# Side-chain substitutions in a nanobody against an archaeal helix-turn-helix protein

The target was an archaeal protein containing a cro/C1-type helix-turn-helix (HTH) domain, and the sequence used may be only part of it. The site lay mostly on helices in the C-terminal half of that sequence.

Target: MQMLCEKLAKFSIPAVRIAVSDTLYGNYKFSQETIASKLGVAQPAVYKYLRGKYSERVSMVTNFIKSNGIHEPIAKAIISGSDTLKVQEMIERLASSRKVSAYCNSLIKSGK

Starting nanobody: EVQLVESGGGLVQAGGSLRLSCVASGIPEGSYMLAWYRQPPGNERDWVATIFGDSPYYADSVKGRFTVSRDNAKNTLYLQMNSLEPEDTATYYCWDLGDLIWGQGTLVTVSS

Structure prediction before any mutation:
């Protein structure tokens, strides 16, 4: 469905990545280079995540994720040595989960 | 409605073993990510283990002693706890990250 693919690309996947990046950088003192490697993204993307360079809608989904702590098991898996492909699968599955998808849909419907 | 019910907790001597169960009921859309957390008396809830699909991840404090597994036919998540120590004393909770549902907890007491 186009709306699901659009949500994943625009809001939910970036939001999970941001929440995980904030935890790894702030709590575990990972370098931006290490975060980028663990997430399988370019370093400029991590720079933007950590500097808050993203839309208000992405910020709202990120705050939903953080307030519910659902990014934490992914951060812990990274710390425990999970490979990049497994981490990417975890992020995609969480981003498409029932509660994250419902929250993201509510934002799109409200026009926010 | 989704419900999680933990069982299998109790009093055990140090060095002993317990197996906890977490039975999911309600919507049968399989949760891809389930987790065990524990809350020691007077402390915050700590991550213990996550199962992502069939791939387990563990906190360093429990690696080699605890094993997480699932039985999809029974909608049940297990935590096999071996070589228990007094510091493992806690209320153990299972968590469905996709539905943001916590179980009620089951108390594990490990005596010297």
């Amino acid at each position: 469905m186009q709306m699901l693919c659009e949500k994943l690309a625009k809001f939910s996947i970036p939001a999970v990545r941001i929440a995980v990046s904030d935890t790894l950088y702030g709590n575990y003192k990972f370098s931006q280079e290490t975060i980028a490697s663990k997430l399988g993204v370019a370093q400029p993307a991590v720079y933007k995540y950590l500097r808050g360079k993203y839309s208000e809608r992405v910020s709202m989904v990120t705050n939903f994720i953080k307030s519910n702590g659902i990014h934490e098991p992914i951060a812990k898996a990274i710390i425990s040595g999970s490979d990049t492909l497994k981490v990417q699968e975890m992020i995609e599955r969480l981003a498409s989960s029932r509660k994250v998808s419902a929250y993201c849909n509510s934002l799109i419907k409200s026009g926010k | 409605e989704v419900q999680l019910v933990e069982s299998g907790g109790g009093l055990v001597q140090a060095g002993g073993s317990l197996r906890l169960s977490c039975v999911a009921s309600g919507i049968p859309e399989g949760s891809y990510m389930l987790a065990w957390y524990r809350q020691p008396p007077g402390n915050e809830r700590d991550w213990v283990a996550t199962i992502f699909g069939d791939s387990p991840y563990y906190a360093d404090s429990v690696k080699g002693r605890f094993t997480v597994s699932r039985d999809n036919a029974k909608n049940t998540l297990y935590l096999q706890m071996n070589s228990l120590e007094p510091e493992d004393t806690a209320t153990y909770y299972c968590w469905d990250l996709g539905d943001l549902i916590w179980g009620q907890g089951t108390l594990v007491t490990v005596s010297s």

All structures and binding outcomes here were predicted, and none came from measurement. Residues are numbered sequentially along each chain, without an antibody numbering scheme.

At the start, the nanobody's CDR1 and CDR2 met the target around K86, E89, M90 and R93. CDR3 covered the target's I70 and P73 and reached its R98 and K99. Each mutant was compared with the parent, meaning the best design up to that point.

## 1. P28→D

The P28→D form was predicted to perform on a par with the parent. Neither side chain at this CDR1 position made steady contact with the target, which may explain the tolerance. The binder's M33 and F52 changed some partners without evident benefit, and P28 stayed.

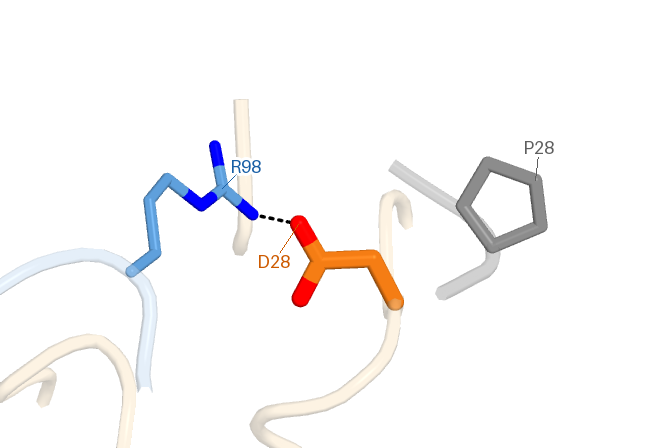
P28→D near target R98, with the old binder laid onto the new pose, the old side chain gray, the new one orange and target residues blue. Each close-up shows one of several predicted models, with close polar atoms joined by dashes; a bond that most other predictions lack is treated as absent in the text.

## 2. E29→V

With E29→V, predicted binding deteriorated sharply. The CDR1 glutamate had only grazed target R98, and valine made no steady contact. Losing a negative charge near that arginine may have mattered, as may the loss of contact between binder W95 and target I70. Neither clearly explained so large a drop. E29 was retained.

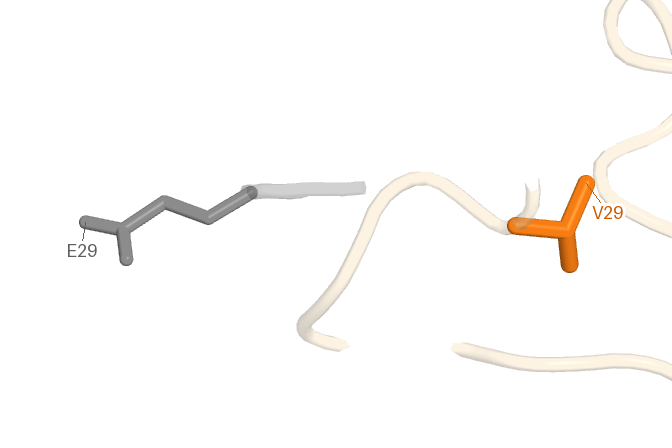
E29→V, with the old binder laid onto the new pose and no target residue close enough to draw.

## 3. G98→S

The G98→S mutant's modelled grip was no tighter or looser than before. This CDR3 position hydrogen-bonded to target K99, backbone to backbone, and serine preserved the bond. A small side chain apparently fitted but added nothing, so glycine remained.

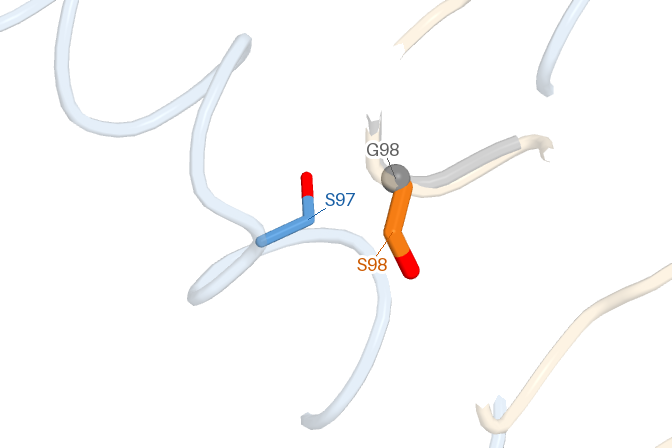
G98→S beside target S97.

## 4. T50→R

The predicted effect of T50→R was strongly negative. The CDR2 threonine had lightly touched target P73, whereas the mutant could not be placed on the target with any confidence. A long, charged side chain probably found no room there, although no reliable structure was available to check this. The substitution was dropped.

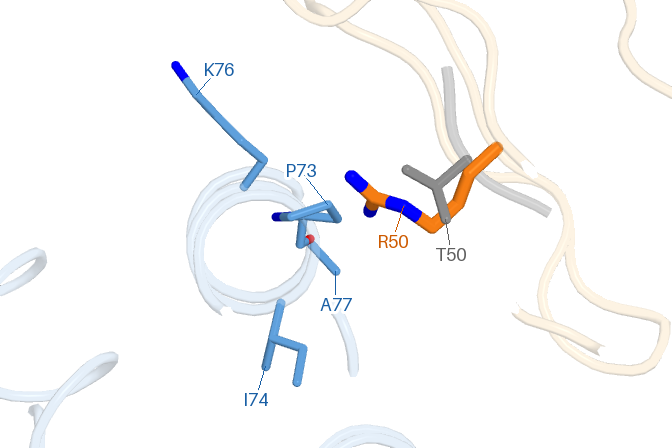
T50→R laid onto the earlier design's pose, with target P73, I74, K76 and A77.

## 5. G98→W

After G98→W, the binder was expected to bind more loosely. Tryptophan rested against target S97, but the backbone bond to target K99 disappeared, and binder W95 lost target I70 and P73. Since serine had been tolerated, bulk was the likely problem, perhaps because it displaced CDR3. Glycine was kept.

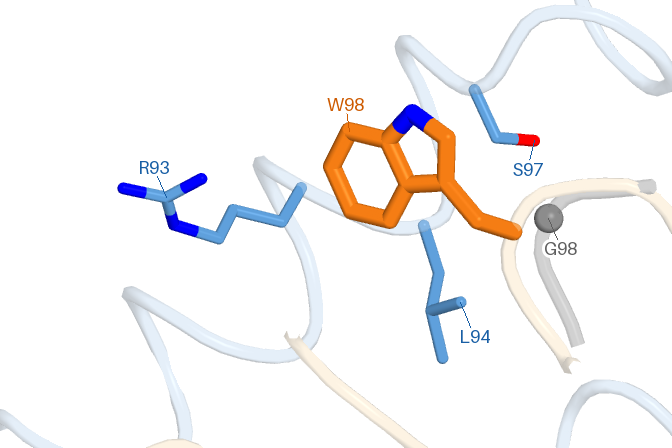
G98→W with target R93, L94 and S97.

## 6. F52→Y

The F52→Y form performed far worse than the parent in the prediction. The CDR2 phenylalanine had lain against target E89, M90 and R93. Tyrosine kept these and added K86, while binder W95 lost target I70. The hydroxyl may have been costly to bury without a hydrogen-bond partner, but the contacts did not account for the size of the loss. F52 stayed.

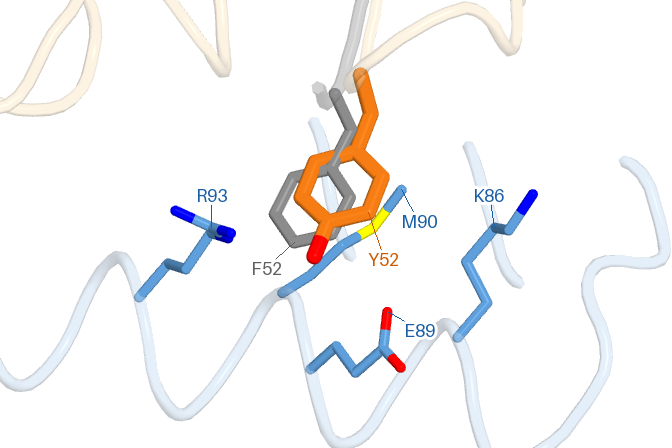
F52→Y among target K86, E89, M90 and R93.

## 7. W95→L

With W95→L, computed binding declined. The broad CDR3 tryptophan had covered target G69, I70 and P73, a patch that leucine seemed too small to reach steadily. Binder L97 also lost target P73. A new hydrogen bond from framework Y37 to the backbone of target G69 did not compensate, and W95 was retained.

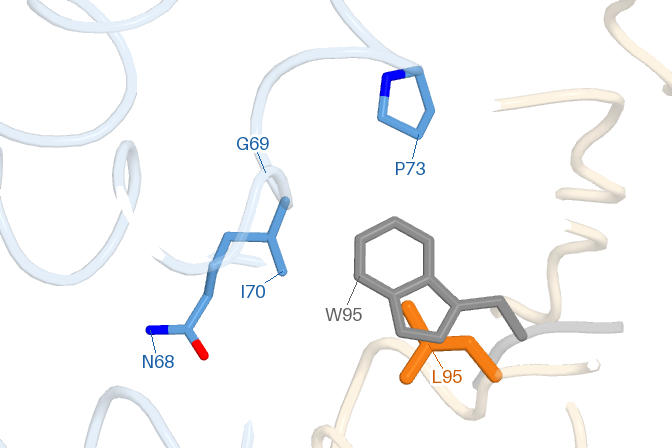
W95→L facing target N68, G69, I70 and P73.

## 8. D99→N

The D99→N mutant's predicted grip was tighter than before. In CDR3, a salt bridge to target R98 became a hydrogen bond. A neutral amide costs less to strip of water than a carboxylate, which may have favored the exchange. Elsewhere, binder Y57 gained a hydrogen bond to target S82, and binder M33 and F52 shifted partners, so the benefit may not have been purely local. This mutant became the parent.

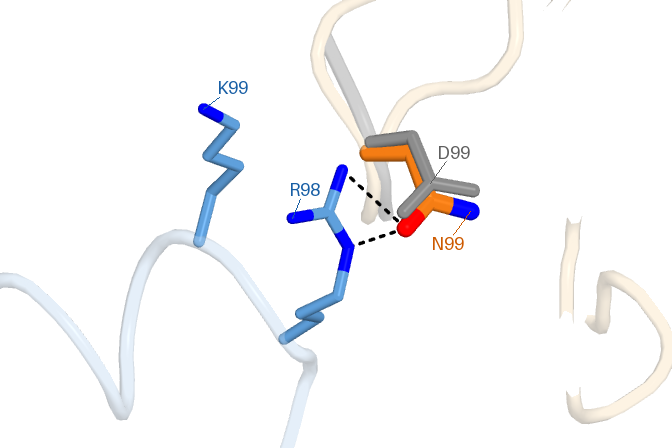
D99→N beside target R98 and K99.

## 9. N99→K

The effect of N99→K on modelled binding was negative. The hydrogen bond to target R98 was lost, and the new lysine only brushed the target's R98 and K99. Unlike aspartate or asparagine, its side chain could not accept a hydrogen bond from arginine, and both neighbors probably repelled it. N99 stayed.

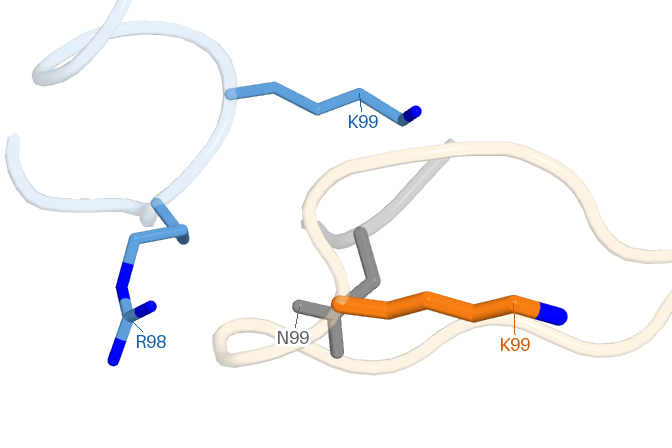
N99→K beside the target's R98 and K99.

## 10. Y57→D

After Y57→D, the binder was predicted to bind more tightly. The CDR2 tyrosine had touched target A77, S82 and M90 and hydrogen-bonded to S82. Aspartate gave up M90, kept the A77 contact and the S82 bond, and formed a salt bridge with target K86. A short carboxylate seemed well suited to this serine and lysine pair.

Binder M33 took up target M90 again, and F52 gained target K86 and E89, while Y32 lost its hydrogen bond to E89. The new parent carried Y57→D/D99→N.

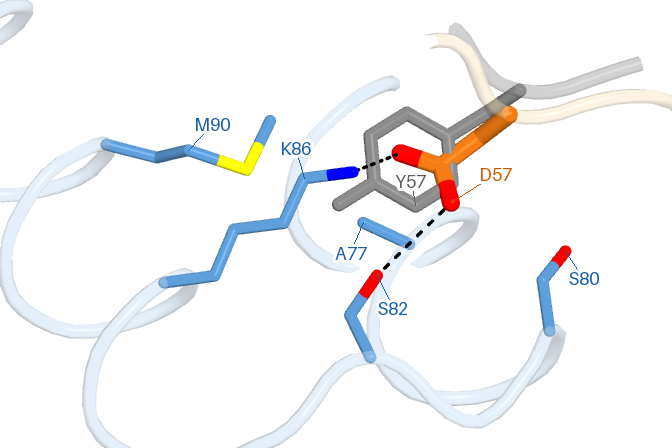
Y57→D with target A77, S80, S82, K86 and M90.

## 11. Y32→A

The Y32→A form was computed to perform about as well as the parent. Alanine at this CDR1 position still touched target R93, as tyrosine had. With the bond to target E89 already gone, the ring apparently contributed little. Alanine offered no gain, so Y32 remained.

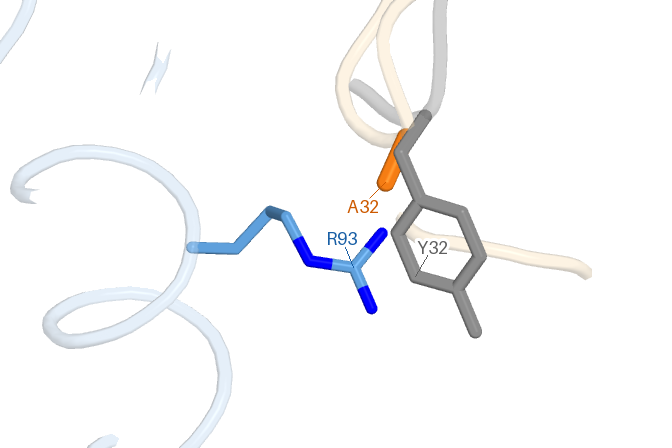
Y32→A beside target R93.

## 12. S31→T

With S31→T, predicted binding held steady. Neither residue at this CDR1 position engaged the target consistently, so the added methyl group presumably had little to affect. The parent was unchanged.

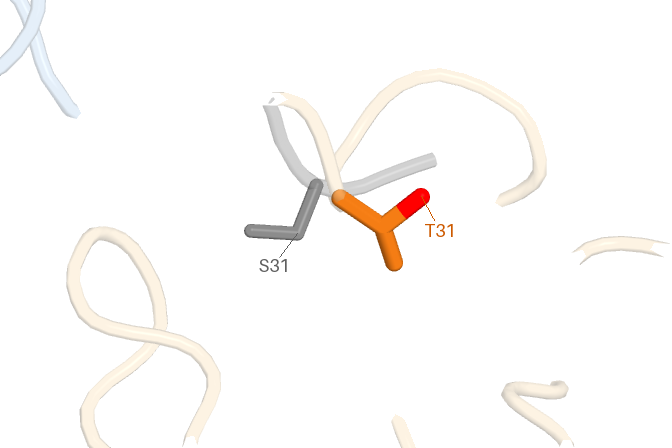
S31→T, with no target residue close enough to draw.

## 13. D57→I

The D57→I mutant's computed grip was looser than before. Isoleucine touched target K76 and A77 but could form neither the hydrogen bond to S82 nor the salt bridge to K86. Binder F52 also lost target K86. Together with the tyrosine comparison, this suggested that polar pairing mattered more here than nonpolar surface. D57 was kept.

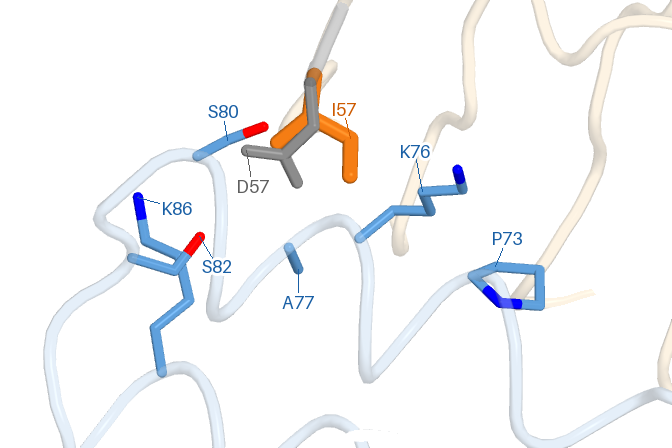
D57→I with target P73, K76, A77, S80, S82 and K86.

## 14. F52→V

F52→V had a negative effect on predicted binding. Phenylalanine had spanned target K86, E89, M90 and R93, whereas valine reached only M90. Binder M33 gained target R93 and L94, but this did not make up the loss. Hydrophobicity without the ring's reach seemed insufficient, and F52 stayed.

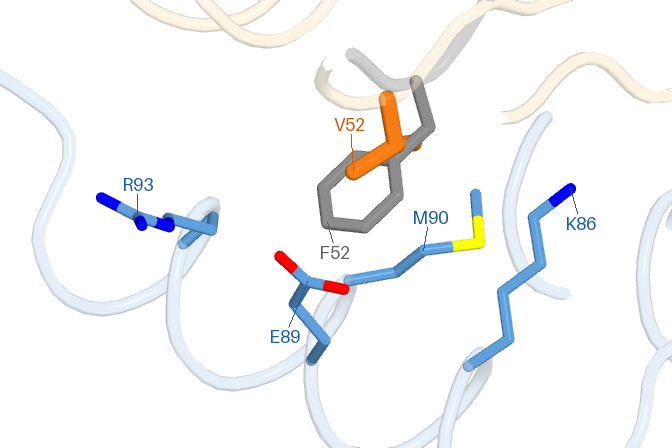
F52→V among target K86, E89, M90 and R93.

## 15. P56→T

After P56→T, the binder was expected to hold the target more loosely. The CDR2 proline had made only glancing contact with target K86, and the threonine's backbone gained a hydrogen bond to it, so the contacts did not explain the decline. Proline may have helped hold the loop in shape, and it was retained.

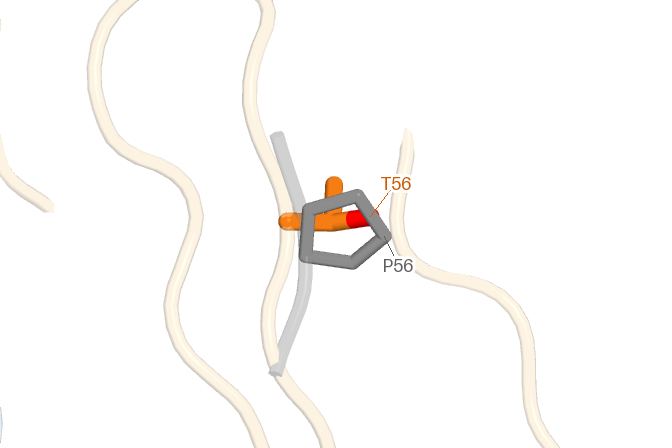
P56→T, with no target residue close enough to draw.

## 16. L97→Y

The L97→Y form was predicted to perform much worse than the parent. Tyrosine at this CDR3 position touched target P73, as leucine had. However, binder T50 lost that proline, and D57 lost target A77 and its hydrogen bond to S82. The larger ring may have acted as a wedge, shifting CDR2 off its partners. The substitution was dropped.

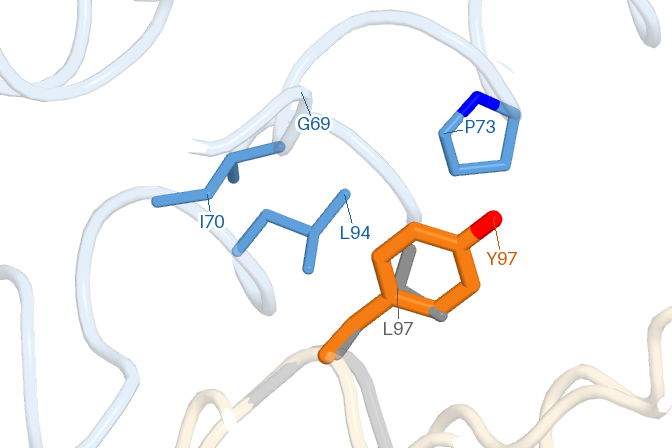
L97→Y with target G69, I70, P73 and L94.

## 17. W95→F

With W95→F, modelled binding deteriorated severely. Like leucine earlier, phenylalanine made no steady contact where tryptophan had covered target G69, I70 and P73. Binder M33 also lost target M90, and F52 lost target K86. An aromatic ring alone was apparently not enough, and the full indole seemed necessary. W95 stayed.

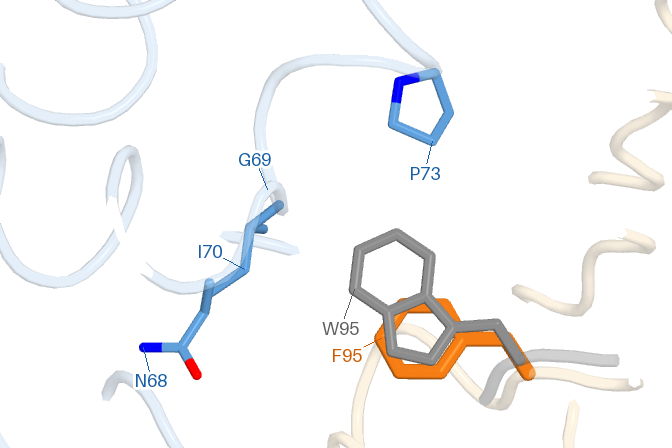
W95→F facing target N68, G69, I70 and P73.

## 18. L97→V

The L97→V mutant's predicted grip was tighter than before. Valine kept leucine's contact with target P73 and added I70. Binder M33 gained target P73 and I74, and framework Y37 hydrogen-bonded to target E72, although W95 lost target G69 and L100 lost target F64. The shorter side chain probably let the surfaces settle closer, consistent with the poor result for tyrosine. This mutant became the parent.

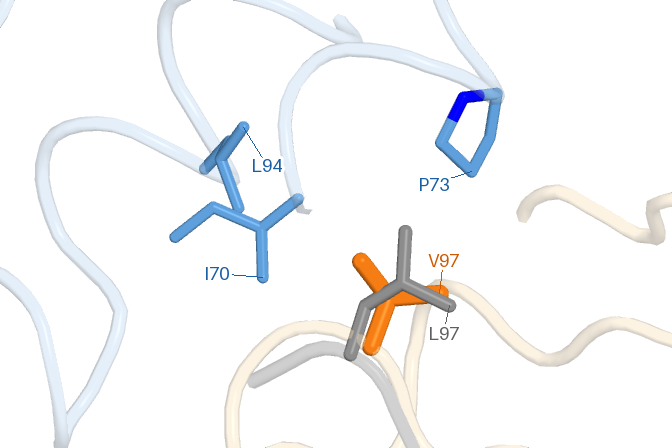
L97→V with target I70, P73 and L94.

## 19. F52→D

The computed effect of F52→D was negative. Aspartate formed a salt bridge with target R93 and still touched M90, but gave up phenylalanine's contacts with K86 and E89. Binder M33 lost target I74, and W95 lost target I70. The new charge pair probably could not repay the lost ring surface and the cost of placing a carboxylate against methionine. F52 was kept.

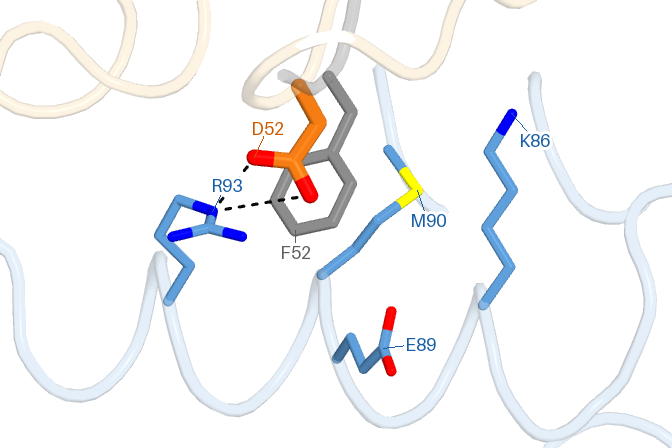
F52→D among target K86, E89, M90 and R93.

## The final design

The best design carried Y57→D/L97→V/D99→N. It was predicted to bind far better than the starting nanobody, and its interface was modelled with confidence.

Final nanobody: EVQLVESGGGLVQAGGSLRLSCVASGIPEGSYMLAWYRQPPGNERDWVATIFGDSPDYADSVKGRFTVSRDNAKNTLYLQMNSLEPEDTATYYCWDVGNLIWGQGTLVTVSS

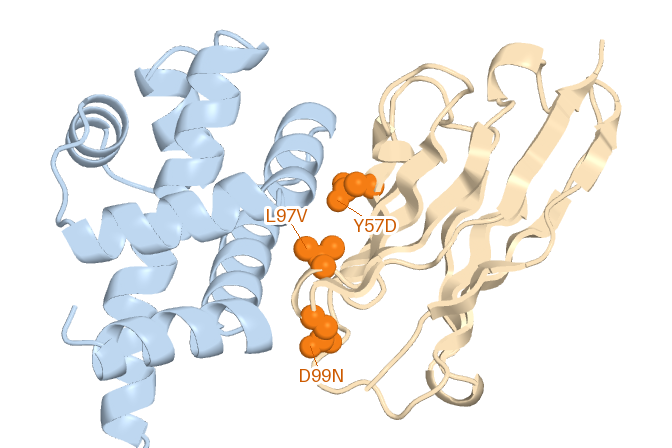
The final complex, with the target pale blue, the binder pale orange and the side chains changed from the start shown as orange spheres.

## What the predictions favored

On the target's nonpolar I70 and P73 patch, the predictions favored a broad tryptophan at binder position 95 and a compact valine at 97, with the untested M33 and L100 adding contact. Around target M90, they favored phenylalanine at binder position 52 over a smaller, charged or hydroxyl-bearing side chain.

The polar parts of the site called for specific partners. Binder position 57 did best with aspartate, paired with target S82 and K86, and position 99 with neutral asparagine, bonded to target R98. Position 98 did best when small, with its backbone bonded to target K99. Binder E29, T50 and P56 were worth keeping despite their light contacts, while positions 28, 31 and 32 tolerated the substitutions tried.

The predictions disfavored bulky replacements at binder positions 50, 97 and 98, smaller side chains at 52 and 95, a nonpolar one at 57, and a positive charge facing the target's R98 and K99.